An antibody Fv against a Vibrio GIY-YIG domain-containing protein

The binder covers a largely helical surface of a Vibrio GIY-YIG domain-containing protein, where charged side chains lie among hydrophobic ones, and reaches onto a neighbouring strand and loop. All structures and outcomes here are computed predictions, not measurements.

Target sequence: MEYDFEGLYFGDWKPWSSLSNSWKHQDIPQQFGIYGVYLLATFDSEEKVKPFAPENMPSDIIYIGMSSHIDRRLSSSHKAIKRYRKISGDRALEKLWVIKADSKWNNSKDKVEGQAYVAYWERLLLLNYVRAYKTFPLLNSQ

Starting Fv: VH: EVKLVESGGDLVKPGGSLKLSCAASGFTISDSWMSWVRQTPDKRLEWVATIIDEDNETYYPDSVKGRFTISRDNAKNTLYLQIDSLKSEDTAIYFCARRDTKSDESYWGQGTSVTVSS VL: DIVMTQSPATLSVTPGDRVSLSCRASQTIAIFLHWYQQKSHESPRLLIKFKSTLDSGIPSRFSGSGSGSDFTLSINSVEPEDVGVYYCQNAFGGRITFGGGTKLEIK

Structure prediction before any mutation:
């Protein structure tokens, strides 16, 4: 269970407002940049950011999702961002943080299998959260 | 100036019905999420209904679900709460509350009193 | 629905005291916790939004903190005008449940 994430390259927490159109980790090959997962969390400030590990996620995580364009910025029109703004107001976006994870399966031969792996990893992250906190992340349950 | 004015509170018998109104001024009611919150005689605050977007997505606690209906008339800039099958535990001061989705400011009216008594 | 539990029910203090009011949610609610103050014969007033952010015009002696399901409102030096009832509220989504309140009074 704990080592099932070897095909994902997790980034660090970054403020949602600071995301660029491209996301690169030093160690991620360029061809692995389309399908992936992302996690949203709320932290009061940079000093309060908690460490992330897939088997030890902080309770502050409010959404776990997948993207077919993990190399792009999560826009204000993305469903999770829209829902967060709607229920929390625009000022709450200042407390929103994102981790992105790229999949190793991003080539044309393996696109369908890669999409299936990303869906599997998304569900596995959700399971780890539910095991820890006895509920889905706040935005995943609504 | 933002203002919320509740009306329609009354003395009613158990099993009766009542419709509360909240006239809003100084903002457009559809730009905010709106709630009814009641304060019982023991000073507890109990949320009883919320309406939160232009699609009129609504929420109720289980204790009032099926008896309470929140609605709004955007043309009249007015929020409503229909209360059916009134019970003695519905006796309270009913507040209309607004949360501005852009400024995160919170506004409450003065309340309207509902008494359910035989 | 998320149950909000406040303690103590009543807190009797002397002006100048530092006090802490507790609120516990039945599950994690992240930062989605508001604190309200209600003085006698008034509507509730928002003090703190999103766990720790002071609302506009609220004195700096008020502060909020917490861990996602356990929250604290602190007043670092109580003043006579702080008498009233303090409520915590789940602020996530449309189900905005309240705690039972803590009454703050002067000895």
């Amino acid at each position: 269970m704990e080592y099932d994430f070897e095909g994902l390259y997790f980034g660090d927490w970054k403020p949602w407002s600071s995301l660029s159109n491209s996301w690169k980790h030093q160690d991620i090959p360029q061809q692995f940049g389309i399908y992936g997962v992302y996690l949203l969390a709320t932290f009061d400030s940079e000093e309060k950011v908690k460490p992330f590990a897939p088997e030890n996620m902080p309770s502050d995580i409010i959404y776990i999702g997948m993207s077919s364009h993990i190399d792009r910025r999560l826009s204000s029109s993305h469903k999770a961002i829209k829902r967060y703004r709607k229920i929390s107001g625009d000022r709450a976006l200042e407390k929103l943080w994102v981790i992105k994870a790229d999949s190793k399966w991003n080539n044309s031969k393996d696109k369908v299998e890669g999409q299936a792996y990303v869906a599997y990893w998304e569900r596995l992250l959700l399971l780890n959260y539910v095991r820890a906190y006895k509920t889905f992340p706040l935005l995943n349950s609504q | 100036e933002v203002k919320l004015v509740e009306s329609g509170g009354d003395l009613v018998k158990p099993g009766g019905s009542l419709k509360l109104s909240c006239a809003a001024s100084g903002f457009t009611i559809s730009d905010s999420w709106m709630s009814w919150v009641r304060q019982t005689p023991d000073k507890r605050l109990e949320w009883v209904a919320t309406i939160i977007d232009e699609d009129n997505e609504t929420y109720y606690p289980d204790s009032v679900k099926g008896r309470f209906t929140i609605s709004r008339d955007n043309a009249k800039n007015t929020l409503y709460l229909q209360i059916d099958s009134l019970k003695s535990e519905d006796t309270a001061i009913y507040f209309c509350a607004r949360r501005d989705t852009k400024s995160d400011e919170s506004y409450w009216g003065q309340g309207t009193s509902v008494t359910v008594s035989s | 629905d998320i149950v909000m539990t406040q303690s103590p029910a009543t807190l009797s203090v002397t002006p100048g005291d530092r006090v802490s009011l507790s609120c516990r949610a039945s599950q994690t609610i992240a930062i989605f916790l508001h604190w309200y103050q209600q003085k006698s014969h008034e509507s509730p007033r928002l003090l703190i939004k999103f766990k720790s952010t002071l609302d506009s015009g609220i004195p700096s002696r008020f502060s909020g903190s917490g861990s996602g399901s356990d929250f604290t409102l602190s007043i670092n030096s109580v003043e006579p005008e702080d008498v009233g009832v303090y409520y915590c509220q789940n602020a996530f989504g449309g189900r905005i449940t309240f705690g039972g309140g803590t009454k703050l009074e002067i000895k």

Binder residues are marked HC (heavy chain) or LC (light chain) and numbered sequentially along each chain; unmarked residues belong to the target. Initially, LC Phe32 and LC Phe92 rest against a patch formed by Tyr84, Ile87, Ser88, Leu138 and Leu139, CDR-L2 reaches Asp44 and Lys95, and HC Thr101 pairs backbone to backbone with Asp90. Each step mutates the incumbent, the best design so far, and is compared with it.

Step 1. LC A30P is predicted to be strongly deleterious. The CDR-L1 alanine only grazes Thr42, Ile62 and Leu138, yet the variant cannot be placed reliably on the target. Proline may distort the loop that presents LC Ile31 and LC Phe32.

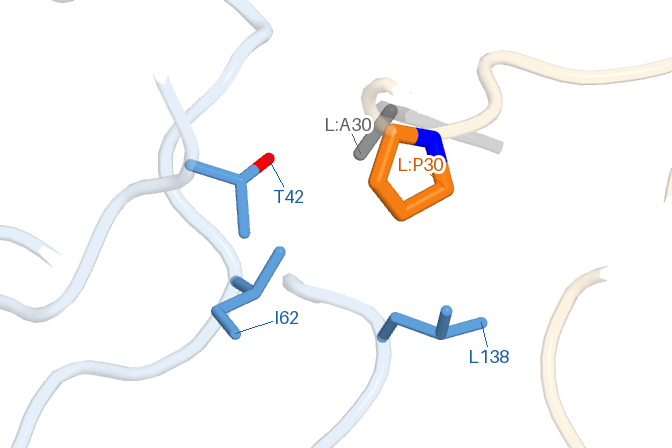
LC A30P beside Thr42, Ile62 and Leu138, with the old side chain gray, the new one orange and target residues blue. Each close-up shows one of several predicted models, with close polar atoms joined by dashes; the text follows the consensus of the predictions, so the two can differ.

Step 2. With HC D53W/R99M/D104S, predicted affinity falls sharply. HC Asp53 in CDR-H2 lightly touches Lys86, while HC Arg99 and HC Asp104 in CDR-H3 skim the stretch from Ile87 to Ala92. All these charges are removed together and no dependable binding mode remains, so the cause cannot be assigned.

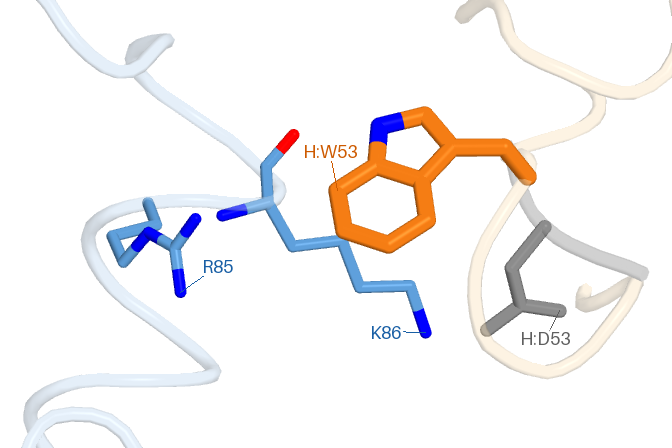
HC D53W near Arg85 and Lys86, superposed on the earlier pose.

Step 3. HC D104G alone has a large negative predicted effect. The aspartate's light contacts with Ser88, Gly89, Arg91 and Ala92 hardly explain why the variant's placement becomes uncertain. Glycine may loosen CDR-H3, or the negative charge near Arg91 may matter.

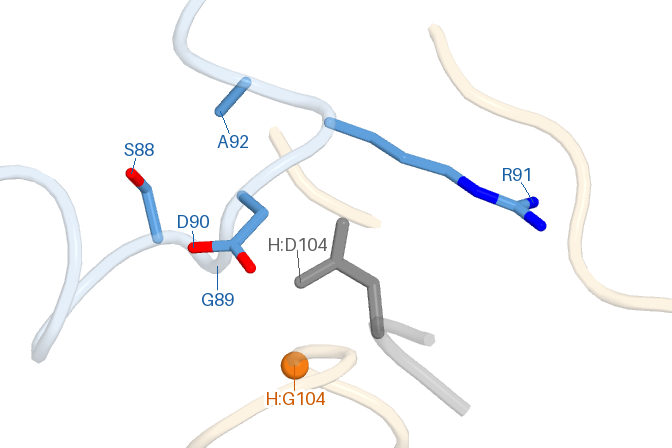
HC D104G with target residues Ser88 through Ala92.

Step 4. LC K51I is predicted to be beneficial and becomes the incumbent. The CDR-L2 lysine forms a salt bridge with Asp44, whereas isoleucine makes no persistent contact at this stage, and LC Thr53 loses its hydrogen bond to Lys95. Elsewhere, HC Trp33 gains contact with Ser88, LC Phe32 reaches Thr42, and LC Gly93 forms a backbone hydrogen bond with Ile87. The benefit may therefore come from a reseating of the Fv.

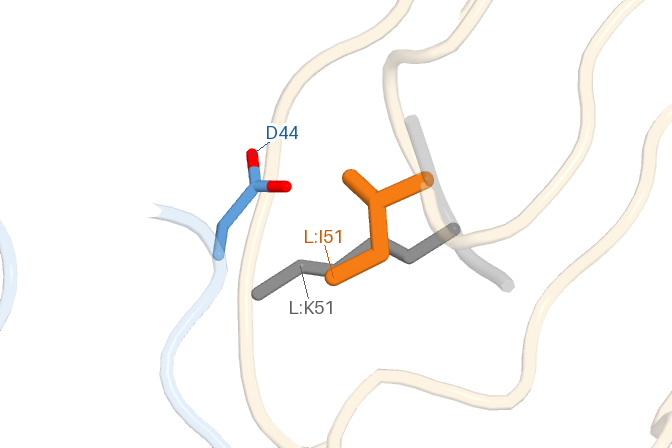
LC K51I beside Asp44.

Step 5. Predicted affinity drops steeply with LC T53V. The CDR-L2 threonine brushes Lys95, but the similarly sized valine holds no contact. Although LC Thr28 reaches Ser59, LC Phe50 disengages from Lys95 and HC Trp33 from Ser88. A polar group seems better suited to this spot beside a lysine.

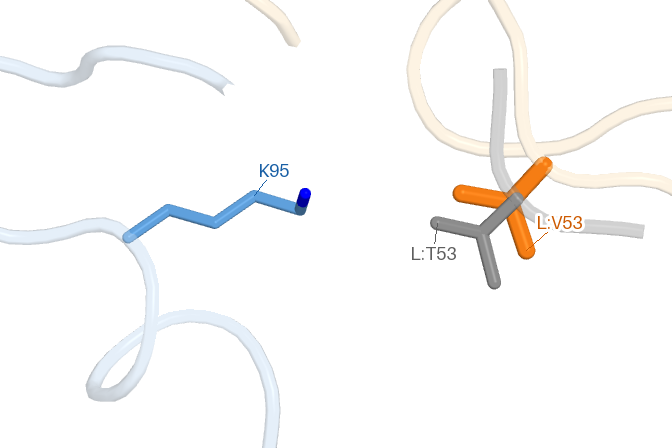
LC T53V beside Lys95.

Step 6. HC I52G/D104Y with LC A30R is predicted to be very harmful. In the incumbent, HC Ile52 has no lasting contact, HC Asp104 lies against Arg91, and LC Ala30 grazes Thr42, Ile62 and Leu138. The variant has no reliable pose. Arginine may be too large for that hydrophobic niche, but its effect is not isolated.

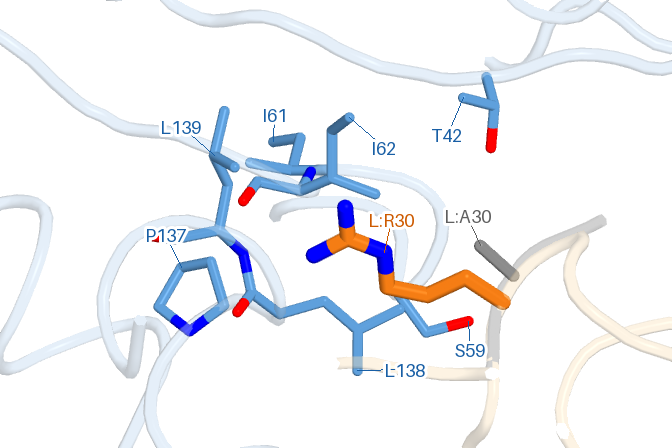
LC A30R among Thr42, Ile62, Leu138 and nearby residues, superposed on the earlier pose.

Step 7. The predicted effect of HC E57V/S103N with LC F32P is strongly negative. Valine cannot keep the salt bridges from HC Glu57 to Arg83 and Lys86, and proline removes the ring lying against Thr42, Tyr84, Ser88 and Leu138. HC Ser103 only skims Arg91. Either larger loss could explain why no convincing complex emerges.

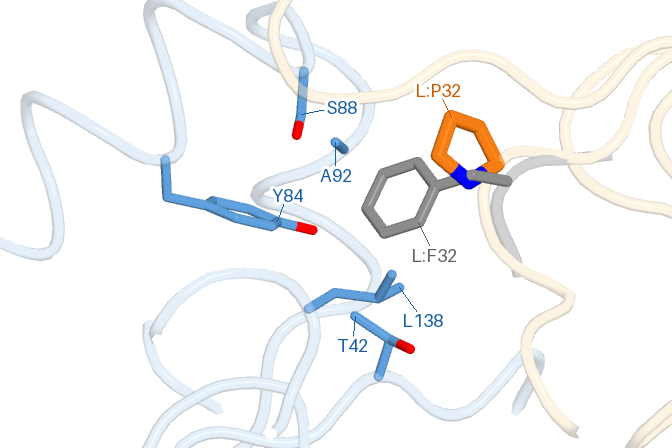
LC F32P with Thr42, Tyr84, Ser88, Ala92 and Leu138, superposed on the earlier pose.

Step 8. HC I52L/D53A/D104G lowers predicted affinity greatly. HC Ile52 makes no regular contact, but HC Asp53 now forms a salt bridge with Lys86 and HC Asp104 rests against Arg91. The variant lacks both carboxylates, and its position on the target is unresolved. HC D104G, already deleterious alone in step 3, may be sufficient cause.

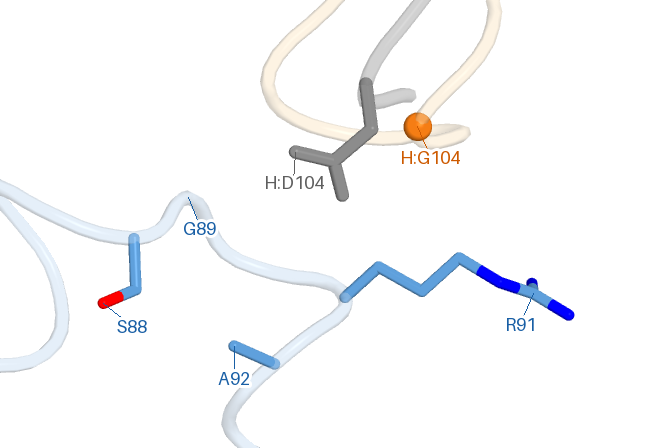
HC D104G with Ser88, Gly89, Arg91 and Ala92.

Step 9. LC F92S is predicted to be highly deleterious. The CDR-L3 phenylalanine sits against Ile87, Leu138 and Gln142, and with serine the Fv finds no well-defined placement. A small polar side chain presumably leaves this mostly hydrophobic surface uncovered.

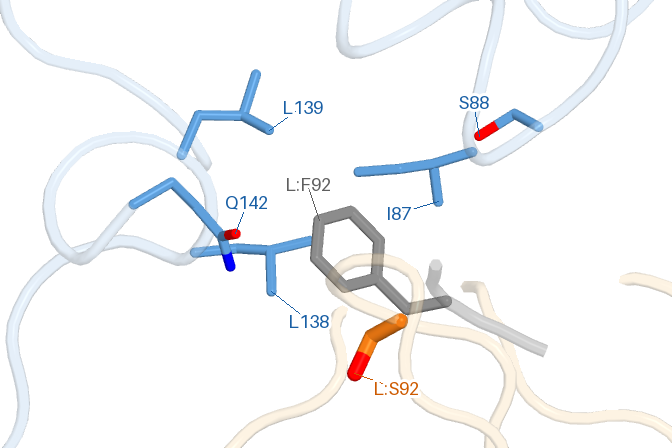
LC F92S with Ile87, Ser88, Leu138, Leu139 and Gln142.

Step 10. HC E57R brings a large fall in predicted affinity. The CDR-H2 glutamate pairs with Arg83 and Lys86, whereas arginine puts a positive charge close to Lys86. The salt bridge from HC Asp53 to that lysine also disappears. Repulsion replacing attraction is the likely explanation.

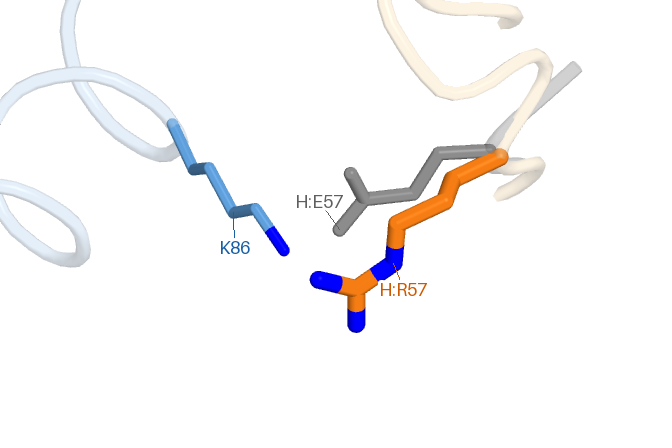
HC E57R near Lys86, with the previous binder superposed on the new pose.

Step 11. For HC K102Y/S103V/D104G, the predicted effect is heavily negative. In CDR-H3, HC Lys102 brushes Asp90 and Arg91, HC Ser103 brushes Arg91, and HC Asp104 contacts it more firmly. The variant yields no trustworthy complex, but because it includes HC D104G it says little about the other two mutations.

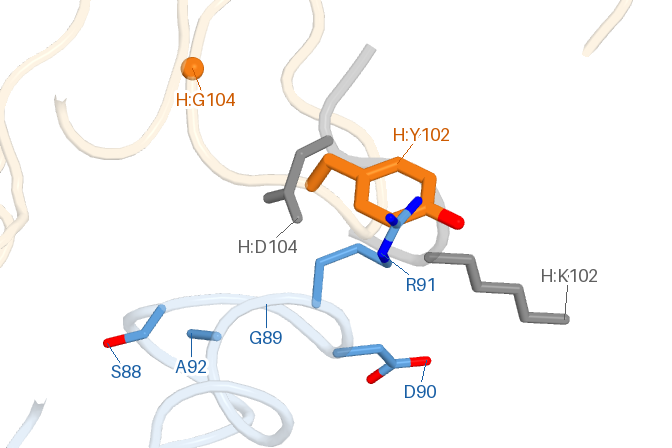
HC K102Y and D104G beside Ser88 through Ala92, superposed on the earlier pose.

Step 12. HC W33H/E54D/S103T is predicted to be helpful, and all three mutations are carried forward. In CDR-H1, tryptophan lies against Ile87 and Ser88; histidine keeps the Ile87 contact and hydrogen-bonds to the Lys86 backbone. HC position 54 still has no stable contact, and HC position 103 still only skims Arg91. HC Ile52 settles against Lys86 and HC Arg99 against Ser88, while the bond from LC Gly93 to Ile87 is lost. The smaller ring may allow a closer fit, although no variant isolates it.

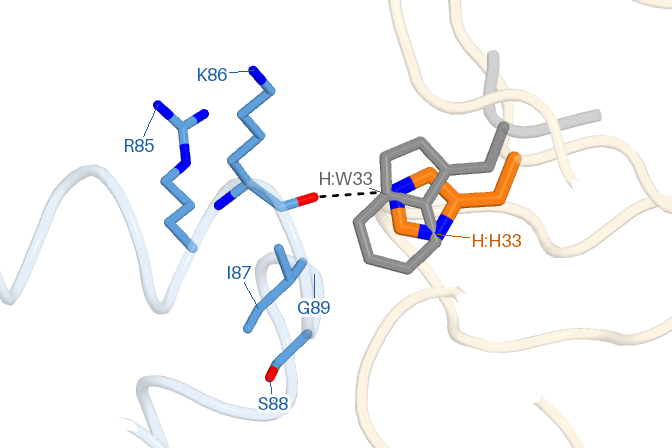
HC W33H beside Arg85 through Gly89.

Step 13. Predicted affinity rises with LC T53E, which joins the incumbent. Where threonine merely brushes Lys95, glutamate forms salt bridges with both Arg91 and Lys95. LC Thr28 also gains contacts with Ser59 and Tyr133 and a hydrogen bond to Tyr129, while LC Phe32 leaves Thr42. Together with step 5, this suggests that the basic pair rewards a long acidic side chain.

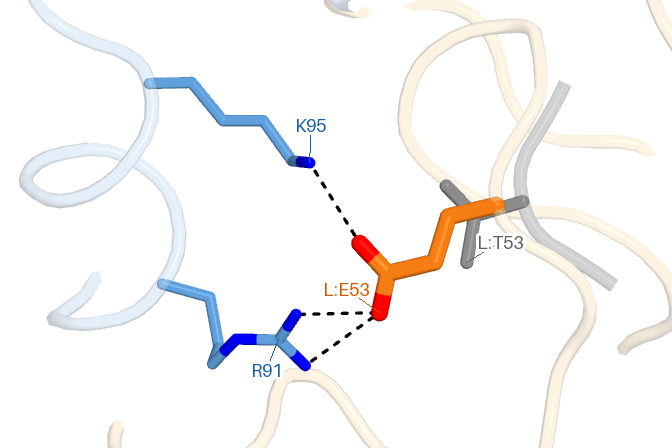
LC T53E with Arg91 and Lys95.

Step 14. LC I51W/S52T/E53G is predicted to be severely harmful. Tryptophan lies against Asp44, as LC Ile51 now does, and threonine preserves the hydrogen bond from LC Ser52 to the same residue. Glycine, however, gives up the salt bridges to Arg91 and Lys95. LC Thr28 loses its new contacts, and LC Phe32 returns to Thr42. The missing glutamate is the most plausible cause, though it is not tested separately.

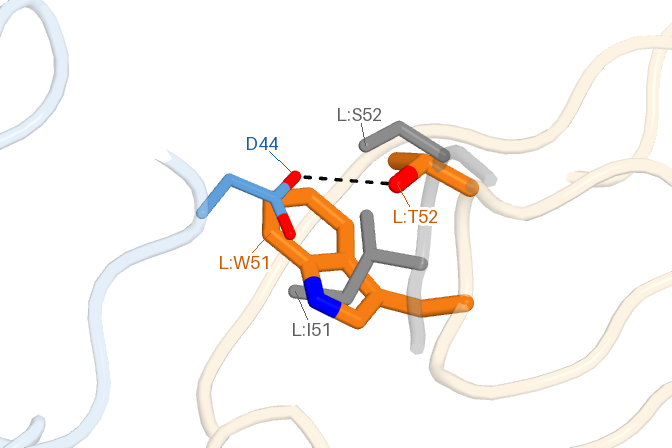
LC I51W and S52T beside Asp44.

Step 15. The predicted effect of LC F32L is negative. Phenylalanine spans Tyr84, Ser88 and Leu138, but leucine retains only Ser88. Neighbours rearrange: LC Phe92 reaches Tyr84, LC Gly68 bonds to Ser59, HC His33 trades its packing with Ile87 for a bond to that residue's backbone, and HC Arg99 releases Ser88. Hydrophobicity alone appears insufficient without the ring's breadth.

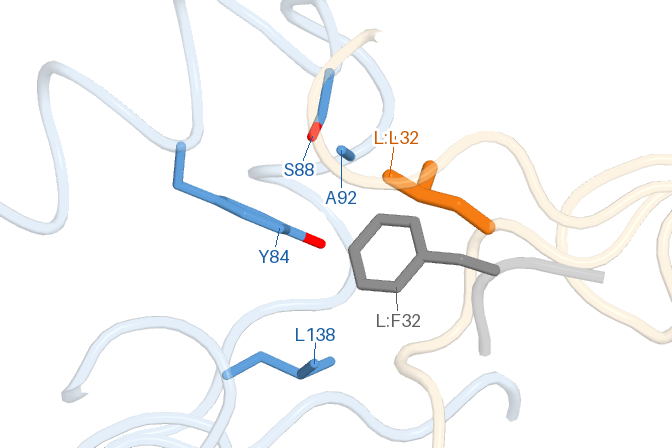
LC F32L with Tyr84, Ser88, Ala92 and Leu138.

Step 16. Predicted affinity falls with HC E57D. Aspartate keeps the salt bridge to Lys86 but loses the one to Arg83, and LC Thr28 disengages from Ser59, Tyr129 and Tyr133. The charge is unchanged, so the shorter side chain probably cannot reach both partners.

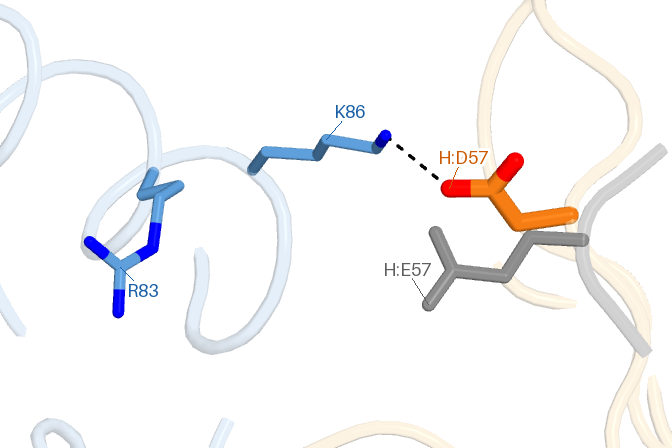
HC E57D with Arg83 and Lys86.

The best design is the incumbent from step 13, carrying HC W33H/E54D/S103T and LC K51I/T53E. Its predicted binding is far better than that of the starting Fv, and its interface is modelled with confidence.

Final Fv: VH: EVKLVESGGDLVKPGGSLKLSCAASGFTISDSHMSWVRQTPDKRLEWVATIIDDDNETYYPDSVKGRFTISRDNAKNTLYLQIDSLKSEDTAIYFCARRDTKTDESYWGQGTSVTVSS VL: DIVMTQSPATLSVTPGDRVSLSCRASQTIAIFLHWYQQKSHESPRLLIKFISELDSGIPSRFSGSGSGSDFTLSINSVEPEDVGVYYCQNAFGGRITFGGGTKLEIK

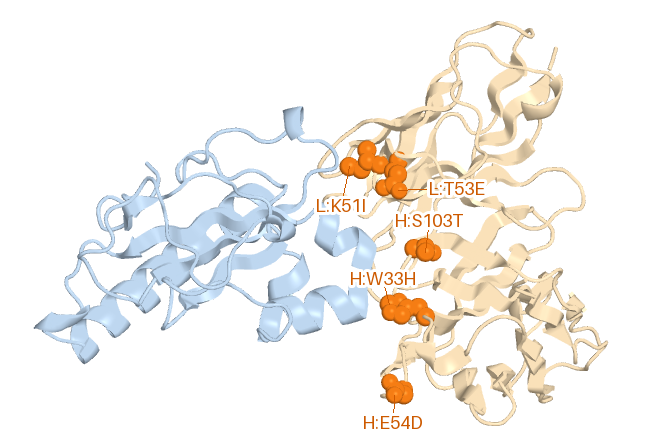
The final complex, with the target pale blue, the binder pale orange and side chains that differ from the start as orange spheres.

The predictions favor acidic side chains against two basic sites on this target. Arg83 and Lys86 are best served by glutamate at HC 57, with HC Asp53 and HC Asp55 also pairing with Lys86. Arg91 and Lys95 favor glutamate at LC 53. The hydrophobic surface around Tyr84, Ile87 and Leu138 favors phenylalanine at LC 32 and LC 92. HC His33, HC Arg99 and HC Thr101 bond to the backbone between Lys86 and Asp90, although their individual contributions are untested. Beside Asp44, isoleucine is preferred to lysine at LC 51, despite the lost salt bridge.

The predictions disfavor a positive or shortened side chain at HC 57, valine at LC 53, and smaller replacements for either phenylalanine. They also argue against proline at LC 30 and glycine at HC 104, where light contact with the target does not mean freedom to mutate.